Mutating a minibinder against MraZ

The binder covers a surface of MraZ made of helices, strands and an acidic loop, where charged side chains lie beside hydrophobic ones. MraZ is the transcriptional repressor of the division and cell wall gene cluster, here from Rhodobacterales, and the sequence may be just one domain. Nothing here is measured: every structure is a prediction, and every verdict on binding is inferred from those structures.

Target sequence: MTRRRFIGEEHLKVDAKGRMSIPAPFRRVLDAGDPDRESGSMPSMVIVQEDTRKDCLQCYTVEAMQEIQEMVEEMPLGSDEQKVMEQIYFMGATELTIDDTGRIVLSAKLRDKIGVTPNSELVLAGAGKNFRIWRPEAYQAEQVDTVKEWLDAQPKDFDPRSLLQEMQKQRRQRDAGGEA

Starting binder: MLELLIELAQAQLKEAKTKLVIARARARLAAAQAEYRRVPKGSPRAKDLAGAIQRLKKMIELAQFFLARAQRRVRRVKRQIADVLTGGGSSSS

The two are predicted to dock like this:
Amino acid sequence: MTRRRFIGEEHLKVDAKGRMSIPAPFRRVLDAGDPDRESGSMPSMVIVQEDTRKDCLQCYTVEAMQEIQEMVEEMPLGSDEQKVMEQIYFMGATELTIDDTGRIVLSAKLRDKIGVTPNSELVLAGAGKNFRIWRPEAYQAEQVDTVKEWLDAQPKDFDPRSLLQEMQKQRRQRDAGGEA
Amino acid sequence: MLELLIELAQAQLKEAKTKLVIARARARLAAAQAEYRRVPKGSPRAKDLAGAIQRLKKMIELAQFFLARAQRRVRRVKRQIADVLTGGGSSSS
Repeated sequence: MTRRRFIGEEHLKVDAKGRMSIPAPFRRVLDAGDPDRESGSMPSMVIVQEDTRKDCLQCYTVEAMQEIQEMVEEMPLGSDEQKVMEQIYFMGATELTIDDTGRIVLSAKLRDKIGVTPNSELVLAGAGKNFRIWRPEAYQAEQVDTVKEWLDAQPKDFDPRSLLQEMQKQRRQRDAGGEA
Repeated sequence: MLELLIELAQAQLKEAKTKLVIARARARLAAAQAEYRRVPKGSPRAKDLAGAIQRLKKMIELAQFFLARAQRRVRRVKRQIADVLTGGGSSSS
């Protein structure tokens, strides 16, 4: 297992000035995703709002954001689609460096984008190459309740694991088990 | 060695692309600043231009952030190639 991913969810508080801790597992992913930073410096992240209609911020590793920006640069030059993607991933992007105590300051502008009030709670939810910052009520409505509704609509014998690439996991188990 | 040469070419391309992004953003910034000086202060256009200027400055700052990383990667890969040529390349001199 050589790839690092943002996984899980964390409930935490943001103070009146917008300071918040980044969980240690997420900091390790950010660290691995910023290998070309100045020696001895703390890792950075890049924050965007991919959909301005939703109260959610996306926080990418430096390497993951570089990959996205390269794809945007390869879109048809001057197209309306490229201009939209430039606004999201270049002009609308904010880089932040984690301080030496593992915290960031979420600016007032970023807090306003997702409706975060002083001294409130946030949900940080891992989504693989990025993690997302939500207000708790938005997270509940957009992620938890939506998933429940989707599952409730499936046949009673539906196994959500059928959506996964189970064969890769089973192949690893077979390869390891072949020694037994 | 071939893998290191490929990595160097990729890193140098990334550096060049990032320099181009910066150059284009600086040109857009200069044009926006020139127009801002020509429009009536306090007009709706002046407000739009002020916003665009701040976004372009931020875009340049972000691109410089990535440029520094691209340059460090180029230097790191060049050092790795030099190490192979002096330590693993049977330097007989």

The 93-residue helical binder meets the target mainly through its second helix. Each round mutates the template, meaning the best design so far, and is judged against it.

What does p.Lys58Arg, in the binder's second helix, do in round 1? The variant is predicted to bind about as well as the template. Lysine only grazes the target's Met91 and Ala93, while arginine donates a hydrogen bond to the Ala93 backbone. That bond brings no evident benefit, and Lys58 stays.

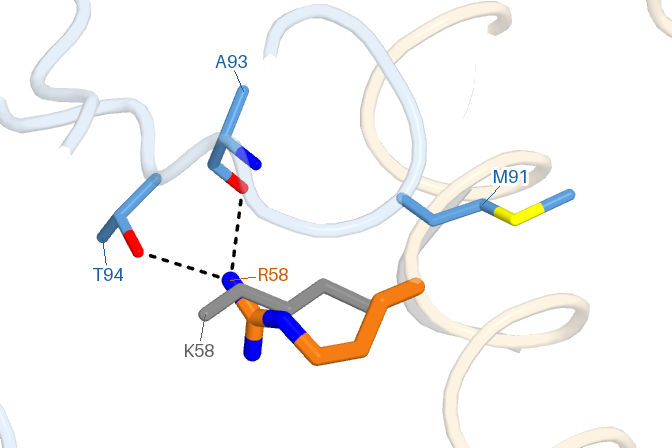
p.Lys58Arg near target Met91, Ala93 and Thr94, with the old side chain gray, the new one orange and target residues blue. Only one of the repeated predictions is pictured each time, with dashes for its possible hydrogen bonds; the text goes by what most predictions agree on, which may be fewer bonds.

How do p.Phe65Lys and p.Val74Ile, both in the second helix, fare in round 2? The pair is expected to make a stronger binder. Phe65 lies against the target's Ser44, Val62 and Glu95; lysine keeps only Glu95 but forms a salt bridge with it. Binder Arg69 also gains a bridge to Glu95 and contact with target Val62. Neither residue at binder position 74 touches the target steadily, so charge pairing is the likelier cause, though it is not isolated. Both mutations enter the template.

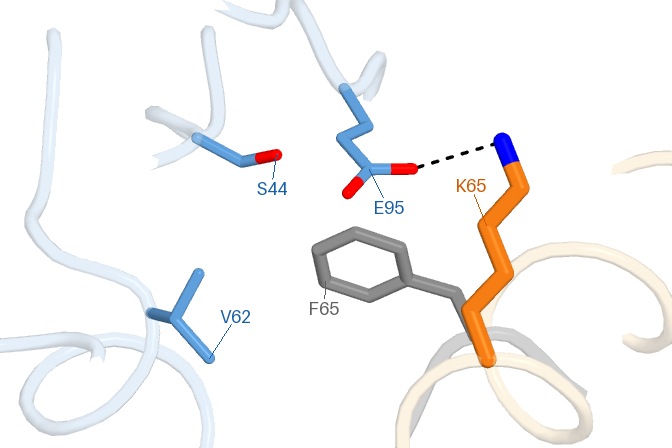
p.Phe65Lys with target Ser44, Val62 and Glu95.

Round 3 combines p.Arg24Gln in the first helix with p.Lys65Phe: what follows? This design is predicted to bind worse. Phenylalanine regains its old contacts, but the bridges from binder positions 65 and 69 to target Glu95 disappear. Gln24 also loses arginine's faint touch on target Leu77. The result fits a preference for positive charge near Glu95, although either mutation could contribute. The template stands.

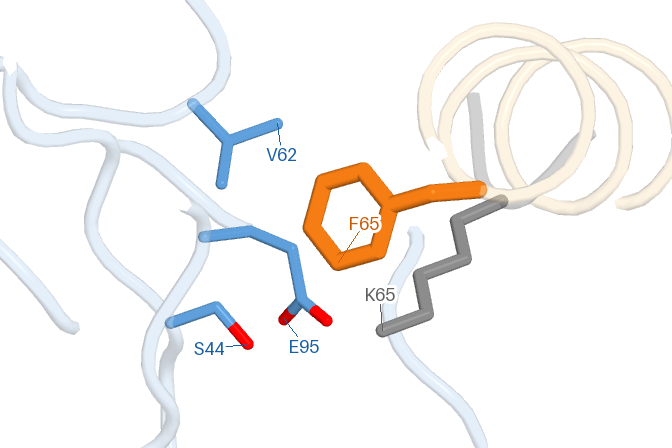
p.Lys65Phe beside target Ser44, Val62 and Glu95.

What comes of p.Arg55Phe with p.Arg72Lys, both in the second helix, in round 4? The variant is expected to be a much weaker binder, and its position on the target cannot be modelled reliably. In the template, Arg55 rests against target Met91, while Arg72 hydrogen-bonds to the backbone of target Asp36 and lies along Arg37 and Glu38. With no trustworthy new contacts, the cause remains open. Neither mutation is kept.

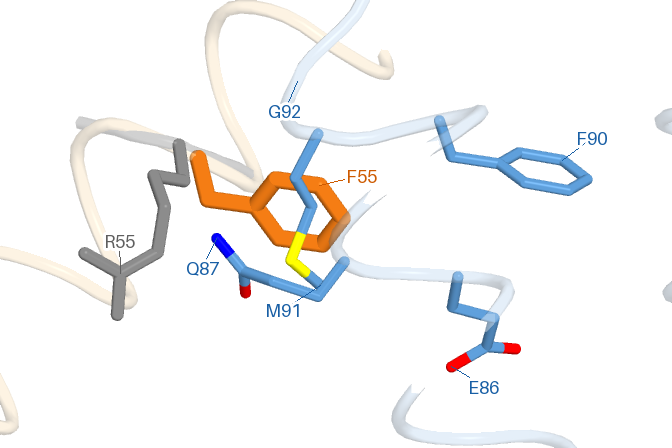
p.Arg55Phe, laid onto the earlier design's pose, with target Glu86, Gln87, Phe90, Met91 and Gly92.

Where do the neighboring mutations p.Lys65Arg and p.Phe66His lead in round 5? Together they are predicted to bind far worse. Arg65 preserves the bridge to target Glu95 but not lysine's close packing there. His66 keeps target Gln66 and hydrogen-bonds to Gln69, while giving up phenylalanine's contacts with Val62 and Met65. Binder Val21 and Met59 lose hydrophobic contacts, though Arg55 and Lys58 gain interactions. These mixed changes do not clearly explain so large a drop, and the pair is discarded.

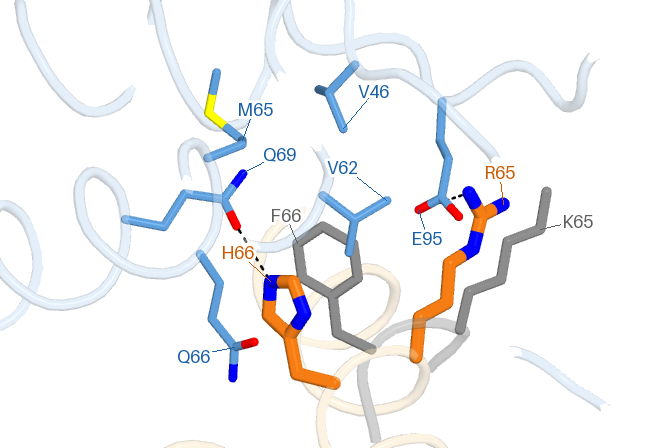
p.Phe66His and p.Lys65Arg among target Val46, Val62, Met65, Gln66, Gln69 and Glu95.

What is the effect of p.Leu62Trp, midway along the second helix, in round 6? It is expected to give a stronger binder. Leucine merely brushes the target's Val46, Gln69, Ala93 and Glu95. Tryptophan presses against all of these and Phe90, and hydrogen-bonds to the Phe90 backbone. Its broad ring, with an NH to donate, seems to fill space that leucine leaves open. The gain comes despite losses elsewhere, including the bridge from binder Arg28 to target Glu86. Trp62 joins the template.

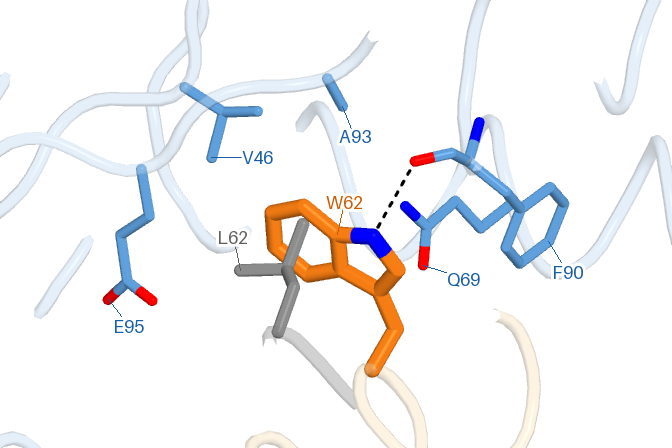
p.Leu62Trp with target Val46, Gln69, Phe90, Ala93 and Glu95.

How does p.Trp62Met compare in round 7? The methionine variant is predicted to bind much worse. Of tryptophan's partners on the target, it retains only Phe90, and it cannot donate the hydrogen bond. A flexible hydrophobic chain apparently cannot stand in for the ring, so Trp62 remains.

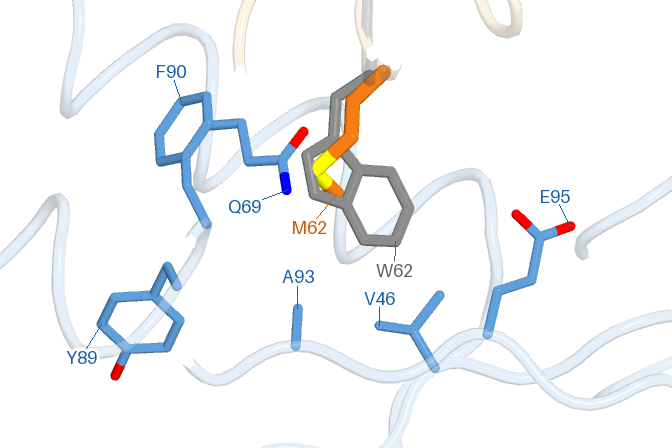
p.Trp62Met amid target Val46, Gln69, Tyr89, Phe90, Ala93 and Glu95.

Round 8 makes the single mutation p.Phe66Arg: with what result? The design is predicted to bind better. Phenylalanine contacts the target's Val62 and Gln66. Arginine gives up Val62, keeps Gln66, hydrogen-bonds to Gln69 and forms a salt bridge with Glu73. Histidine also reached Gln69 in round 5, so the bridge may be what distinguishes arginine, although that round carried another mutation. Arg66 is carried forward.

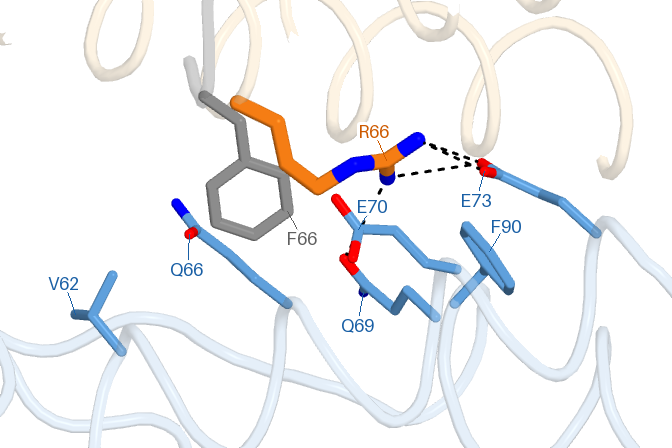
p.Phe66Arg with target Val62, Gln66, Gln69, Glu70, Glu73 and Phe90.

With Arg66 in place, what does p.Trp62Leu do in round 9? A weaker binder is expected. Leucine holds on to target Phe90 but loses the backbone hydrogen bond and the rest of tryptophan's packing, and binder Met59 loses touch with target Glu86. Ring size and the NH again seem to matter, and the template keeps Trp62.

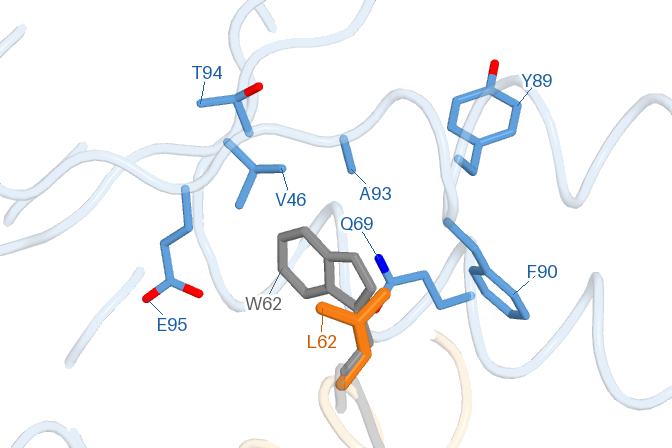
p.Trp62Leu near target Val46, Gln69, Tyr89, Phe90, Ala93, Thr94 and Glu95.

What happens with p.Lys14Arg, in the first helix, in round 10? Predicted binding is essentially unchanged. Both side chains form a salt bridge with target Glu70. Arginine adds a hydrogen bond to target Gln66, while binder Arg55 loses its bridge to Glu86. Either positive residue seems to serve, and Lys14 stays.

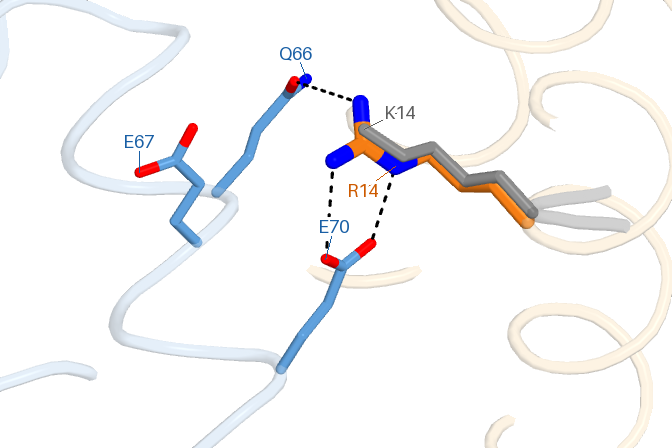
p.Lys14Arg beside target Gln66, Glu67 and Glu70.

How does p.Arg72Trp, facing the target's acidic loop, turn out in round 11? It is expected to be neither a stronger nor a weaker binder. Tryptophan lies along target Asp36, Arg37 and Glu38 without arginine's backbone hydrogen bond, and neighboring binder Arg73 loses its bridges to Asp36 and Glu63. The ring's packing may compensate, or those bonds may be worth little. The template is unchanged.

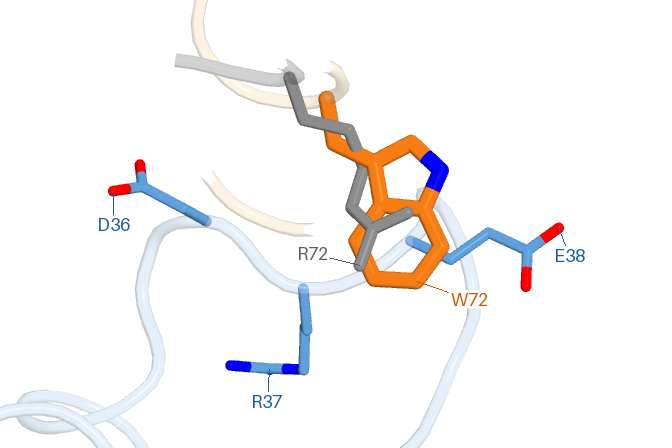
p.Arg72Trp against target Asp36, Arg37 and Glu38.

And what of p.Arg72Leu in round 12? This variant, too, is predicted to bind about equally well. Leucine reaches only target Arg37, binder Arg73 again loses its bridges, and Trp62 picks up target Thr94. With such different side chains tolerated, position 72 appears to contribute little. That casts suspicion on p.Arg55Phe for round 4, though the template differed and lysine was never tested alone. Arg72 is retained.

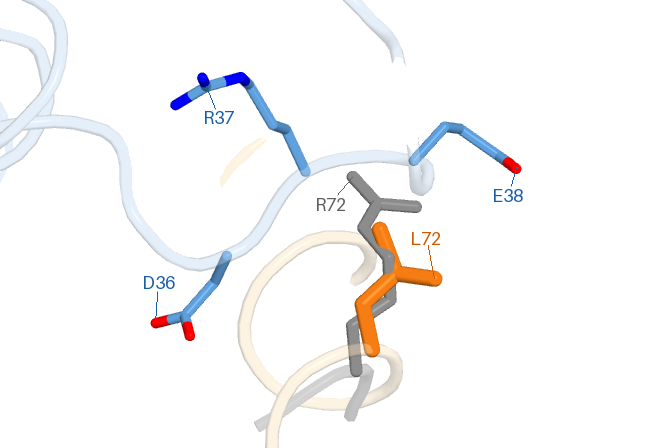
p.Arg72Leu with target Asp36, Arg37 and Glu38.

What does p.Met59Gln, in the second helix, bring in round 13? The design is expected to be a binder of similar strength. Methionine sits against the target's Glu86 and Phe90, whereas the more polar glutamine only skims Glu73 and Phe90. This packing therefore looks dispensable, but with nothing gained, Met59 stays.

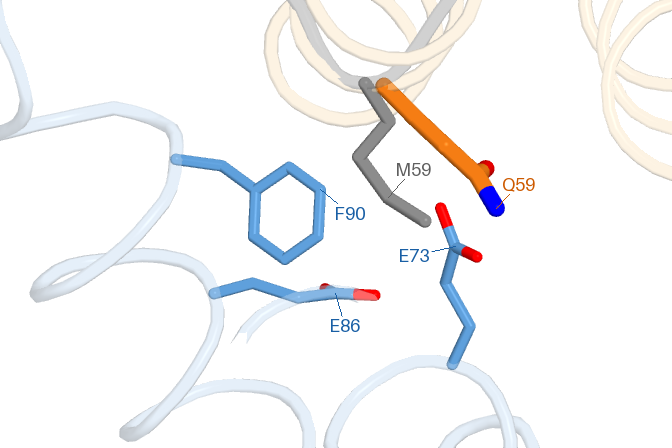
p.Met59Gln near target Glu73, Glu86 and Phe90.

How does the binder respond to p.Arg73Lys in round 14? It is predicted to bind much as before. Lysine still touches target Asp36 but lacks arginine's salt bridges to Asp36 and Glu63, while binder Trp62 gains Thr94. As rounds 11 and 12 suggest, these bridges seem to add little, perhaps because water competes for them. Arg73 remains.

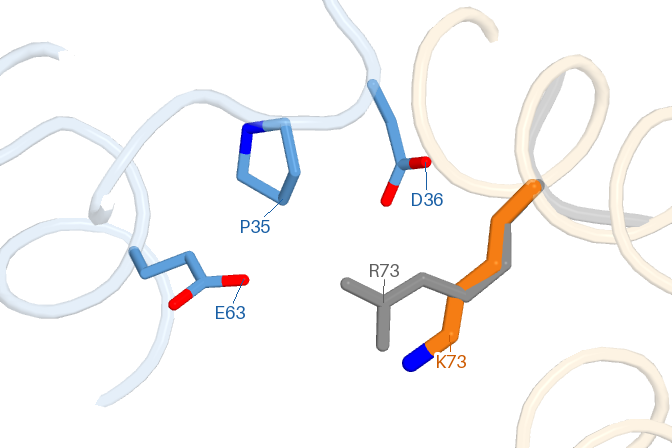
p.Arg73Lys with target Pro35, Asp36 and Glu63.

Round 15 pairs p.Lys14Ser with p.Arg69Leu, one in each contacting helix: what is the outcome? A far weaker binder is expected, with no dependable model of the complex. In the template, Lys14 pairs with target Glu70, and Arg69 bridges Asp34 and Glu95 while touching Asp36 and Val62. Serine and leucine cannot form salt bridges, a plausible cause, but their effects cannot be separated. Both are dropped.

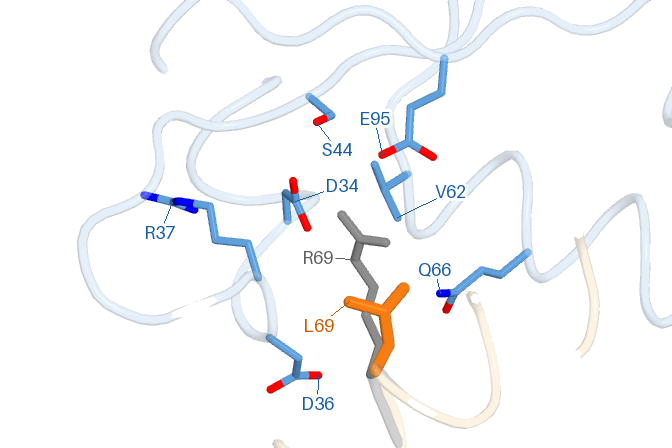
p.Arg69Leu, laid onto the earlier design's pose, with target Asp34, Asp36, Arg37, Ser44, Val62, Gln66 and Glu95.

What do p.Lys65Ala and p.Arg66Gln do together in round 16? The variant is predicted to bind far worse. Alanine makes no lasting target contact, forfeiting the bridge to Glu95. Glutamine preserves the contact with target Gln66 and the hydrogen bond to Gln69, but loses the bridge to Glu73. The missing charges probably account for the drop, in unknown shares, and neither mutation is adopted.

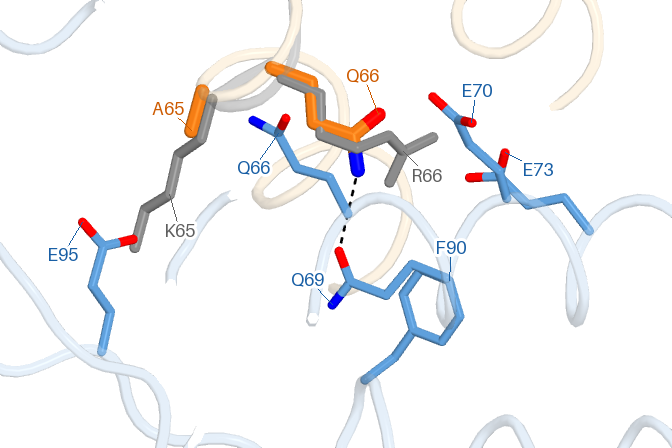
p.Arg66Gln and p.Lys65Ala with target Gln66, Gln69, Glu70, Glu73, Phe90 and Glu95.

The best design overall is the one from round 8, carrying p.Leu62Trp, p.Phe65Lys, p.Phe66Arg and p.Val74Ile. It is predicted to bind far better than the starting binder, and its interface is modelled with confidence.

Final binder: MLELLIELAQAQLKEAKTKLVIARARARLAAAQAEYRRVPKGSPRAKDLAGAIQRLKKMIEWAQKRLARAQRRIRRVKRQIADVLTGGGSSSS

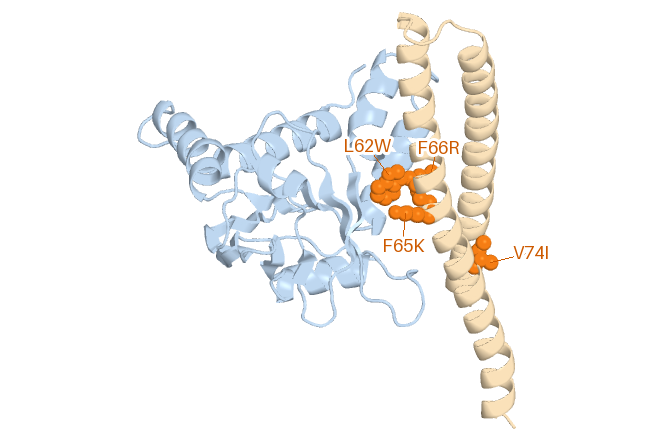
The whole final complex, with the target pale blue, the binder pale orange and side chains that differ from the start as orange spheres.

What, then, does this target want from a binder? The predictions favor a large aromatic anchor flanked by positive side chains. The clearest preferences are tryptophan at binder position 62, filling the space by target Val46, Phe90 and Ala93 and hydrogen-bonding to the backbone, and arginine at 66, reaching target Gln69 and Glu73. They also favor Lys65 and Arg69 near target Glu95, lysine or arginine at 14 opposite Glu70, and keeping Arg55 by Glu86 and Met91, although the losses at these positions all come from paired mutations.

Binder positions 58, 59, 72 and 73 tolerate the substitutions tried, so an extra modelled bond need not mean stronger predicted binding. The predictions argue against leucine or methionine at 62, against histidine at 66 combined with arginine at 65, and against removing the positive charges that face target Glu70, Glu73 and Glu95.